How can a small helical protein grip a surface that mixes exposed aromatic and aliphatic groups with charged, polar loops? The target, a cupin type-2 domain-containing protein, posed this problem: a binder had to cover nonpolar patches while replacing the hydrogen bonds that nearby groups would otherwise make with water. All structures and binding effects described here were computed, not measured.

Target sequence: MAKNEEEVKNSPFGFGESNDAFAKYFTGESYLNPLANKANCNIANVNFKPGCINNWHEHTVPQILICVAGKGWVQEEGKPAHKMTPGDVNVVAPNTKHWHGAAKDSWFAHLSVMADTDKAKTTWYEPVDPDYYDSLK

Starting 69-residue minibinder: SEEEEELLKLLSLSNYKKIAEKLQKIFEAADKEIAQLTREERKEVLRKRFGDNEELIDELARMAAFFFQ

Co-folded model of the target and the binder:
């Protein structure tokens, strides 16, 4: 039984629509609800089904992840994965290879806040090693 | 054009899923990875397809930032 589904789907930040067009960068299913794209700043709520994670990637600007519901992981290259639960804030520095997404047994929702978006670029890399992901509790 | 009219309609309805699908195809046809482009680089690709329809080009280039998170 997947945990935290109602919390994620009914959060005040909205569930949004299936992220099908860009699914090649994700394992599993995610949903995107755009919130703001002004003042050289982009804010969206991103919702992940249990087991859904994105590939390794990096941005040329900082990315702020704010967990608003459920349980997930964030990992920067060369470091162990770090759990995220509601209220946790993780700031990923520019040009830092990382991934994030839901725990295997829980839905996960986070706000993504990016500054300097007019000049931002994203580079996508390989999927996360499934054996490593499966080892995370 | 017919494509321009369809995109304007999708924007007016806030149909982000269909817009994302169409943008992905446009940039694939241009041999570009949309996520790896800046807003200005996205505009350059869109101008080759839509000419001087700057309002549409600006809006599509801005909206693409939502689809990579």
């Amino acid at each position: 039984m997947a945990k935290n589904e109602e919390e994620v789907k009914n959060s005040p930040f909205g569930f949004g629509e299936s992220n099908d067009a860009f699914a090649k960068y994700f394992t599993g299913e995610s949903y995107l609800n755009p919130l703001a794209n002004k003042a050289n700043c982009n804010i969206a709520n991103v919702n992940f089904k249990p087991g859904c994670i994105n590939n390794w990637h990096e941005h040329t600007v900082p990315q702020i992840l704010i967990c608003v519901a459920g349980k997930g992981w964030v990992q920067e290259e060369g470091k162990p994965a770090h759990k995220m639960t509601p209220g946790d804030v993780n700031v990923v520095a520019p040009n830092t290879k990382h991934w994030h997404g839901a725990a295997k047994d829980s839905w996960f929702a986070h706000l993504s806040v990016m500054a300097d978006t007019d000049k931002a670029k994203t580079t996508w890399y390989e999927p996360v090693d499934p054996d490593y992901y499966d080892s995370l509790k | 054009s017919e494509e321009e009219e369809e995109l304007l309609k999708l924007l007016s309805l806030s149909n982000y899923k269909k817009i994302a699908e169409k943008l992905q195809k446009i940039f694939e046809a241009a041999d570009k990875e949309i996520a790896q482009l800046t807003r200005e680089e996205r505009k350059e690709v869109l101008r080759k397809r839509f000419g001087d329809n700057e309002e549409l080009i600006d809006e599509l280039a801005r909206m693409a930032a939502f689809f990579f998170q």

In the starting model, binder Tyr16 and Phe66 rested against target Pro34, while binder Gln24, Ile34 and Phe67 gathered around target Phe22. Each round was compared with the parent sequence, meaning the best design up to that point.

## Round 1: Thr38Tyr

The binder loop substitution Thr38Tyr was predicted to be strongly deleterious. Threonine had rested against target Lys119 and Lys121, whereas the variant could not be placed reliably on the target. The bulky ring may not have fitted there, and threonine stayed.

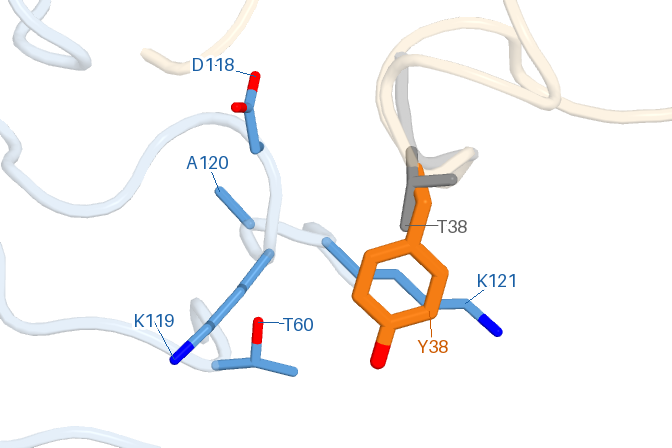
Thr38Tyr near target Lys119 and Lys121, with the old side chain gray, the new one orange and target residues blue. The close-ups each come from a single predicted structure, whose polar contacts are dashed; some don't hold up in repeat predictions, and the text doesn't count them.

## Round 2: Glu21Asp and Ile34Arg

Together, Glu21Asp in helix 2 and Ile34Arg in a loop were predicted to weaken binding and were dropped. Glutamate had only grazed target Ala21, while isoleucine had lain against target Phe22. A charge may have replaced that nonpolar contact poorly, but the variant's placement was uncertain and neither substitution was tested alone.

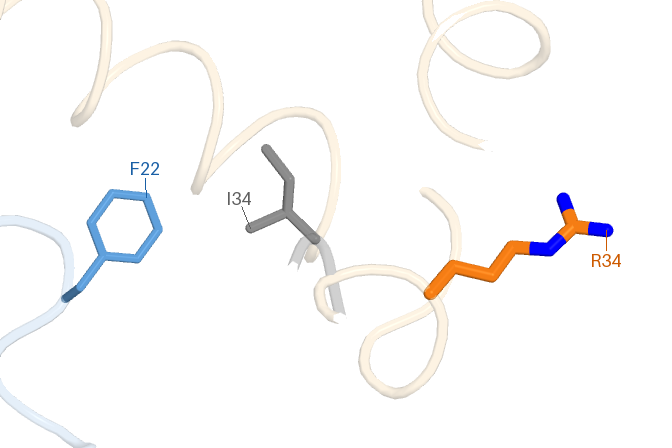
Ile34Arg beside target Phe22, with the variant laid onto the earlier design's pose.

## Round 3: Glu41Gln and Ala65Met

Pairing Glu41Gln in helix 3 with Ala65Met in helix 4 was predicted to be deleterious. The first removed a charge that had paired with target Lys121, and the second enlarged a side chain near target Asn42. No dependable complex emerged, either could have been responsible, and both were discarded.

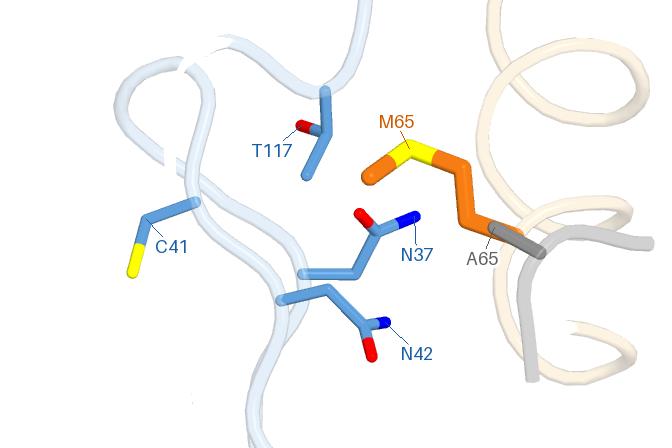
Ala65Met with target Asn37, Cys41, Asn42 and Thr117.

## Round 4: Glu28Asp

Weaker binding was predicted for Glu28Asp in helix 2, so glutamate remained. It had made no lasting contact with the target, and the variant had no trustworthy placement, leaving the loss unexplained.

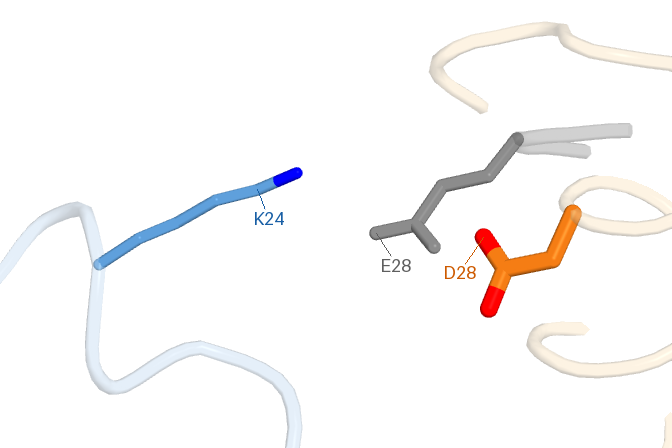
Glu28Asp with target Lys24.

## Round 5: Ala35Asp

Ala35Asp, in a loop, was predicted to be neutral and was not kept. Aspartate preserved the backbone hydrogen bond to target Thr122, leaned on target Phe22 and Thr122, and hydrogen-bonded to target Trp124. Losses elsewhere, including binder Ile34's contact with target Phe22, may have offset these gains.

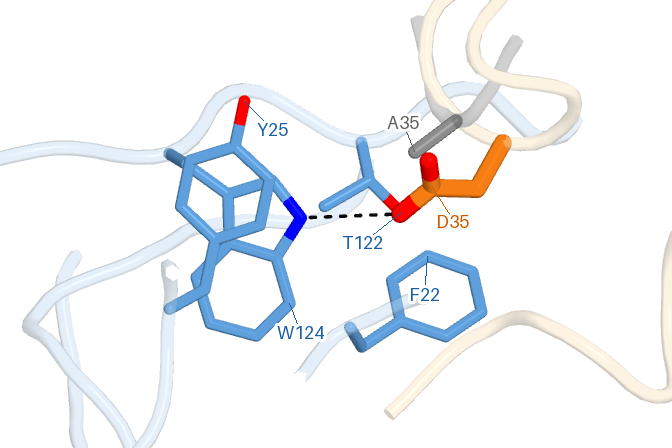
Ala35Asp among target Phe22, Tyr25, Thr122 and Trp124.

## Round 6: Ala35Ser and Phe68Gln

The loop substitutions Ala35Ser and Phe68Gln were jointly predicted to be beneficial, and both entered the parent sequence. Serine kept the backbone bond to target Thr122 and added a hydrogen bond to target Trp124. Glutamine settled against target Met114, whereas phenylalanine had merely brushed target Trp124. Polar side chains may have suited this mixed surface, though neither could be credited separately.

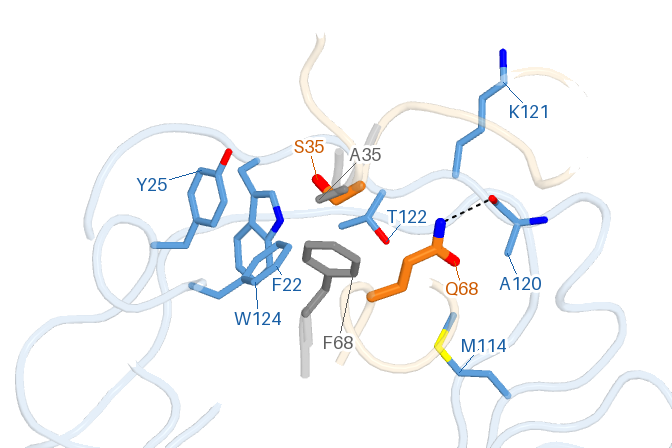
Phe68Gln and Ala35Ser near target Phe22, Met114, Thr122 and Trp124.

## Round 7: Arg39Gln

In helix 3, Arg39Gln was predicted to weaken binding. Glutamine still touched target Asp118 and kept the backbone hydrogen bond to it, but a neutral amide could not sustain the salt bridge. That loss plausibly contributed, and arginine was retained.

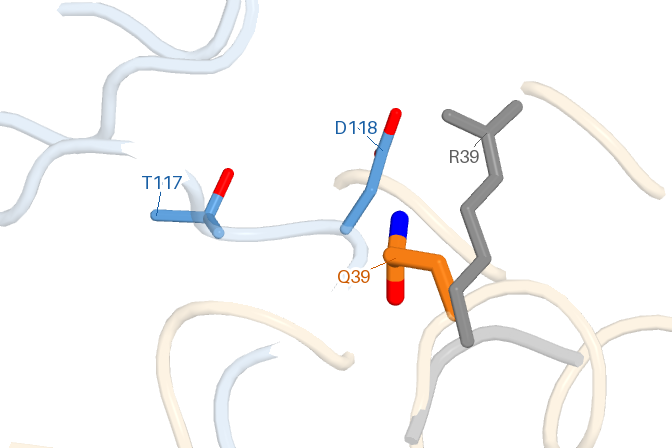
Arg39Gln beside target Thr117 and Asp118.

## Round 8: Phe67Tyr

Phe67Tyr, which added a hydroxyl in helix 4, was predicted to be deleterious and was set aside. The ring still met target Phe22 and now reached target Leu32. However, hydrogen bonds disappeared between binder Lys17, Ser35 and Arg62 and target Ser18, Trp124 and Asn37, respectively, suggesting that accommodating tyrosine disturbed the wider interface.

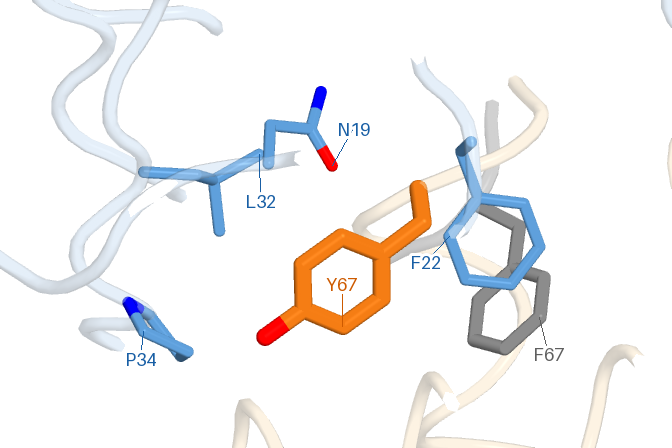
Phe67Tyr among target Asn19, Phe22, Leu32 and Pro34.

## Round 9: Ala65Gly

The prediction for Ala65Gly in helix 4 was neutral, leaving the parent sequence unchanged. Alanine's packing against target Asn42 gave way to a backbone hydrogen bond with the same residue, perhaps a roughly even trade.

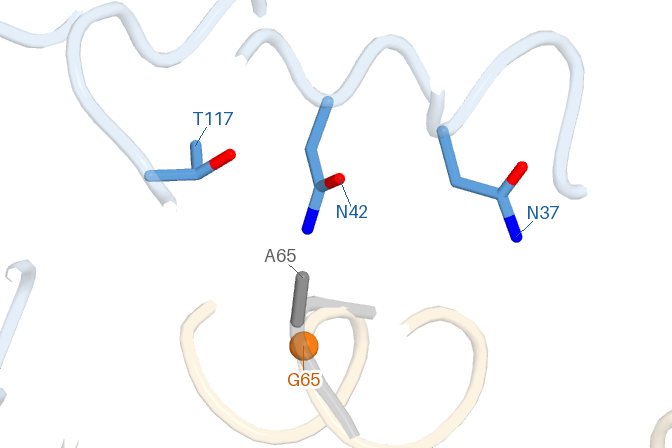
Ala65Gly with target Asn37, Asn42 and Thr117.

## Round 10: Ala65Leu

At the same position, Ala65Leu was predicted to strengthen binding and was carried forward. Leucine kept the contact with target Asn42 and extended to Met114, Thr117 and Ala120, probably filling space that a methyl group left open. Binder Glu59 and Arg62 also gained hydrogen bonds to target Asn37, although binder Ser35 lost its bond to target Trp124.

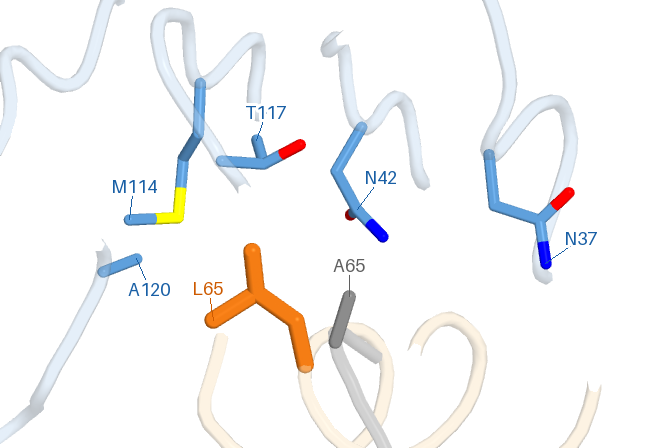
Ala65Leu among target Asn37, Asn42, Met114, Thr117 and Ala120.

## Round 11: Gln24Leu

Gln24Leu in helix 2 was predicted to be beneficial and joined the parent sequence. Glutamine had hydrogen-bonded to the backbone of target Ala21 and touched target Phe22, while leucine simply nestled against Ala21. Because surface hydrogen bonds compete with water, covering a small nonpolar patch may have been worth more.

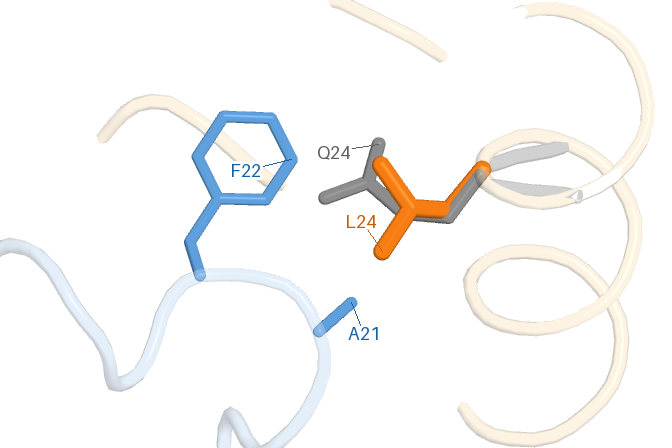
Gln24Leu beside target Ala21 and Phe22.

## Round 12: Glu33Asp

Shortening a loop side chain through Glu33Asp was predicted to weaken binding greatly, so glutamate stayed. Either acid hydrogen-bonded to target Tyr25, but in the variant, binder Ser35 lost its hydrogen bonds to the backbone of target Thr122. Reaching the tyrosine with a shorter arm may have pulled the loop out of register.

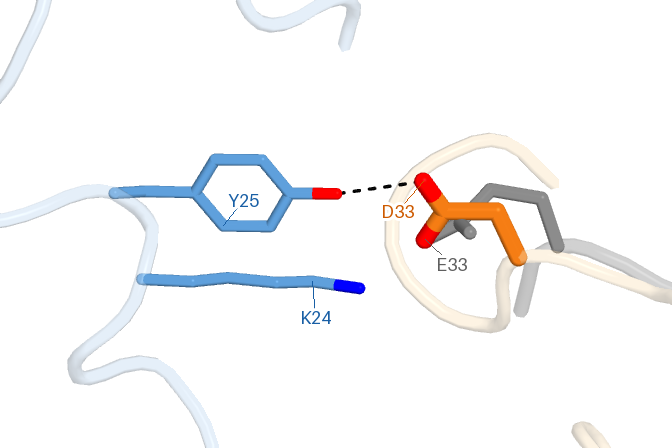
Glu33Asp beside target Lys24 and Tyr25.

## Round 13: Arg39Gln and Gln68Phe

Arg39Gln combined with Gln68Phe was predicted to be deleterious, and neither was adopted. Binder position 39 lost its hydrogen bond to target Thr117, and position 68 lost its bond to target Thr122. Both kept their packing, which pointed to the polar losses without showing which mattered.

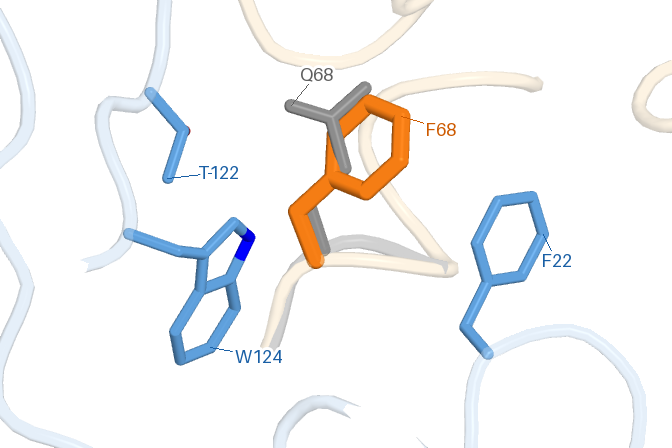
Gln68Phe with target Phe22, Thr122 and Trp124.

## Round 14: Met63Ile

A neutral effect was predicted for Met63Ile in helix 4, and methionine remained. Both side chains only skimmed target Asn37, so the change in shape probably had little bearing on the interface.

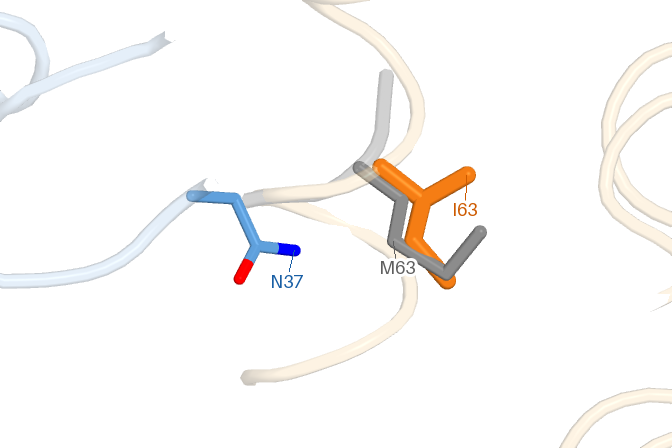
Met63Ile near target Asn37.

## Round 15: Ala20Gly and Gln68Phe

Ala20Gly in helix 2, together with Gln68Phe, was predicted to be neutral and was not retained. Binder position 20 stayed at the fringe of target Ala21. Phenylalanine lay against target Phe22 and Thr122 without glutamine's hydrogen bond, suggesting that this bond was dispensable unless glycine compensated.

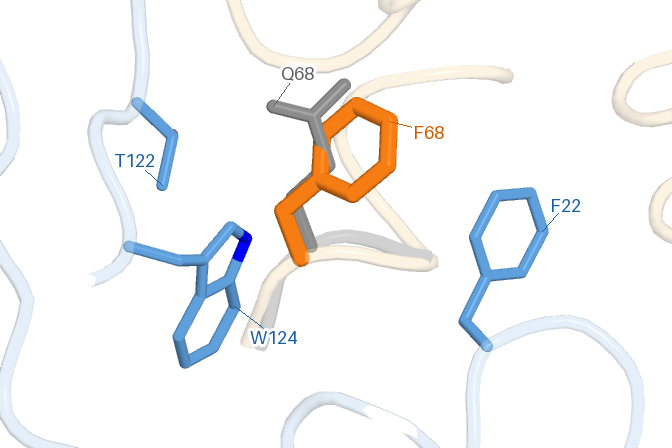
Gln68Phe near target Phe22, Thr122 and Trp124.

## Round 16: Arg39Gln

Tried alone on the current parent sequence, Arg39Gln was predicted to be strongly deleterious and was dropped. Contact with target Asp118 survived, but the hydrogen bond to target Thr117 vanished, as did binder Thr38's contact with target Lys121. This parent had no salt bridge at position 39 to lose, so arginine's reach and hydrogen bonding probably mattered alongside its charge.

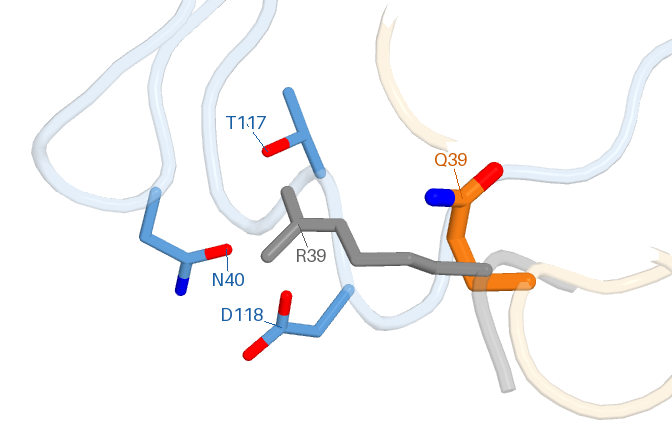
Arg39Gln with target Asn40, Thr117 and Asp118.

## Round 17: Arg39Gln and Leu65Ala

Much weaker binding was predicted for Arg39Gln with Leu65Ala, and the parent sequence stood. Glutamine again lacked the bond to target Thr117, while alanine fell short of target Met114, Thr117 and Ala120. Since Arg39Gln alone had already carried a large penalty, the share due to alanine was unclear.

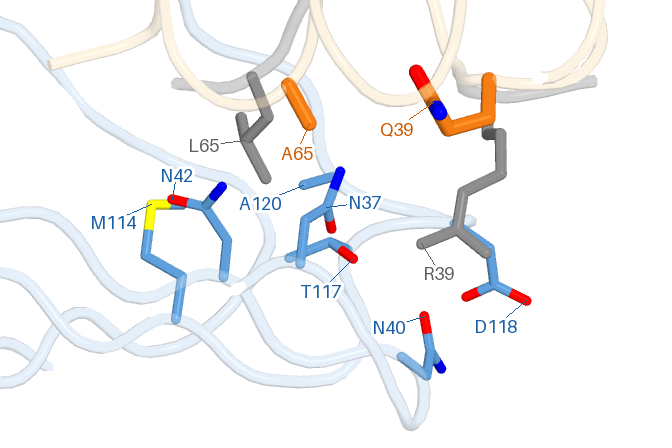
Leu65Ala and Arg39Gln among target Asn42, Met114, Thr117, Asp118 and Ala120.

## Round 18: Tyr16Phe

Tyr16Phe, which removed a hydroxyl in helix 2, was predicted to weaken binding sharply, so tyrosine was kept. The ring still met target Pro34 and added Leu32, yet binder Lys17, Ser35 and Arg39 lost hydrogen bonds to the target. The binder may have shifted, but the contacts revealed no direct role for the hydroxyl.

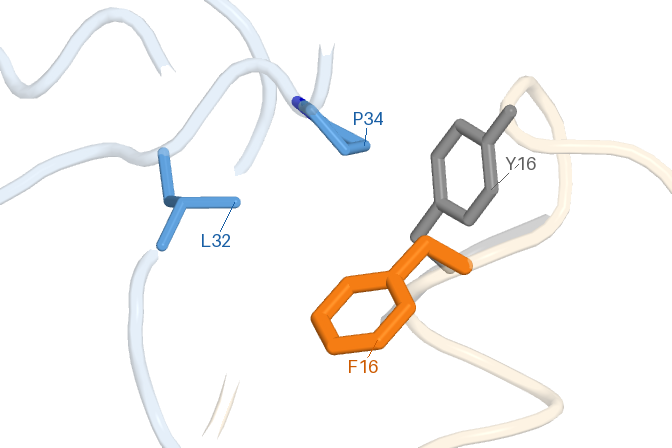
Tyr16Phe beside target Leu32 and Pro34.

## Round 19: Glu59Asp

In helix 4, Glu59Asp was predicted to be deleterious and was discarded. Glutamate had hydrogen-bonded to target Asn37, whereas aspartate found no stable partner on the target. With the charge unchanged, shorter reach was the likely cause.

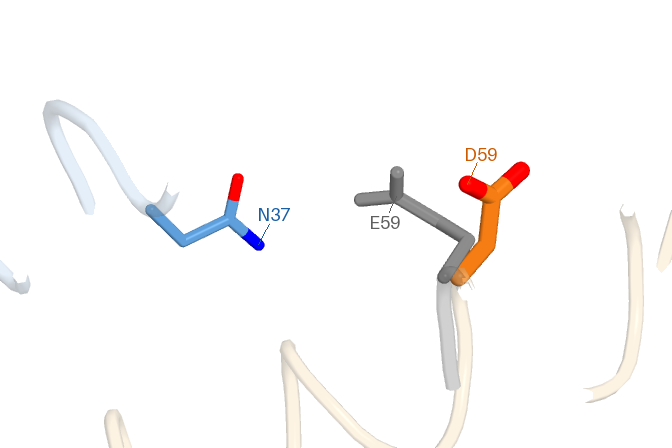
Glu59Asp near target Asn37.

## What this target wants from a binder

The best design came from round 11 and carried Gln24Leu, Ala35Ser, Ala65Leu and Phe68Gln. Together, these were predicted to be strongly beneficial relative to the start, and the interface was modelled with confidence.

Final sequence: SEEEEELLKLLSLSNYKKIAEKLLKIFEAADKEISQLTREERKEVLRKRFGDNEELIDELARMALFFQQ

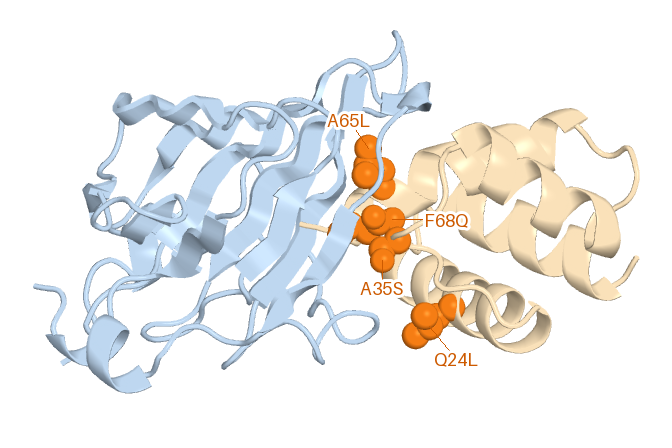
The final complex, with the target pale blue, the binder pale orange and side chains that differ from the start as orange spheres.

The predictions favored leucine at binder position 24, against target Ala21, and at position 65, reaching target Met114, Thr117 and Ala120. Aromatic rings supplied further packing: binder Tyr16 and the untested Phe66 met target Pro34, while binder Phe67 joined Ile34 at target Phe22.

Around this packing, the predictions favored long polar side chains, with binder Glu33 reaching target Tyr25, binder Arg39 reaching target Thr117 and Asp118, and binder Glu59 reaching target Asn37. Binder Ser35 and Gln68, favored as a pair, hydrogen-bonded to target Thr122, although neither side chain was shown to be essential.

The predictions argued against shortening binder glutamates 28, 33 or 59, replacing Arg39 with glutamine, putting tyrosine at position 38, or exchanging tyrosine and phenylalanine at positions 16 and 67. Even conservative substitutions could be costly, and added packing had to be weighed against hydrogen bonds lost elsewhere.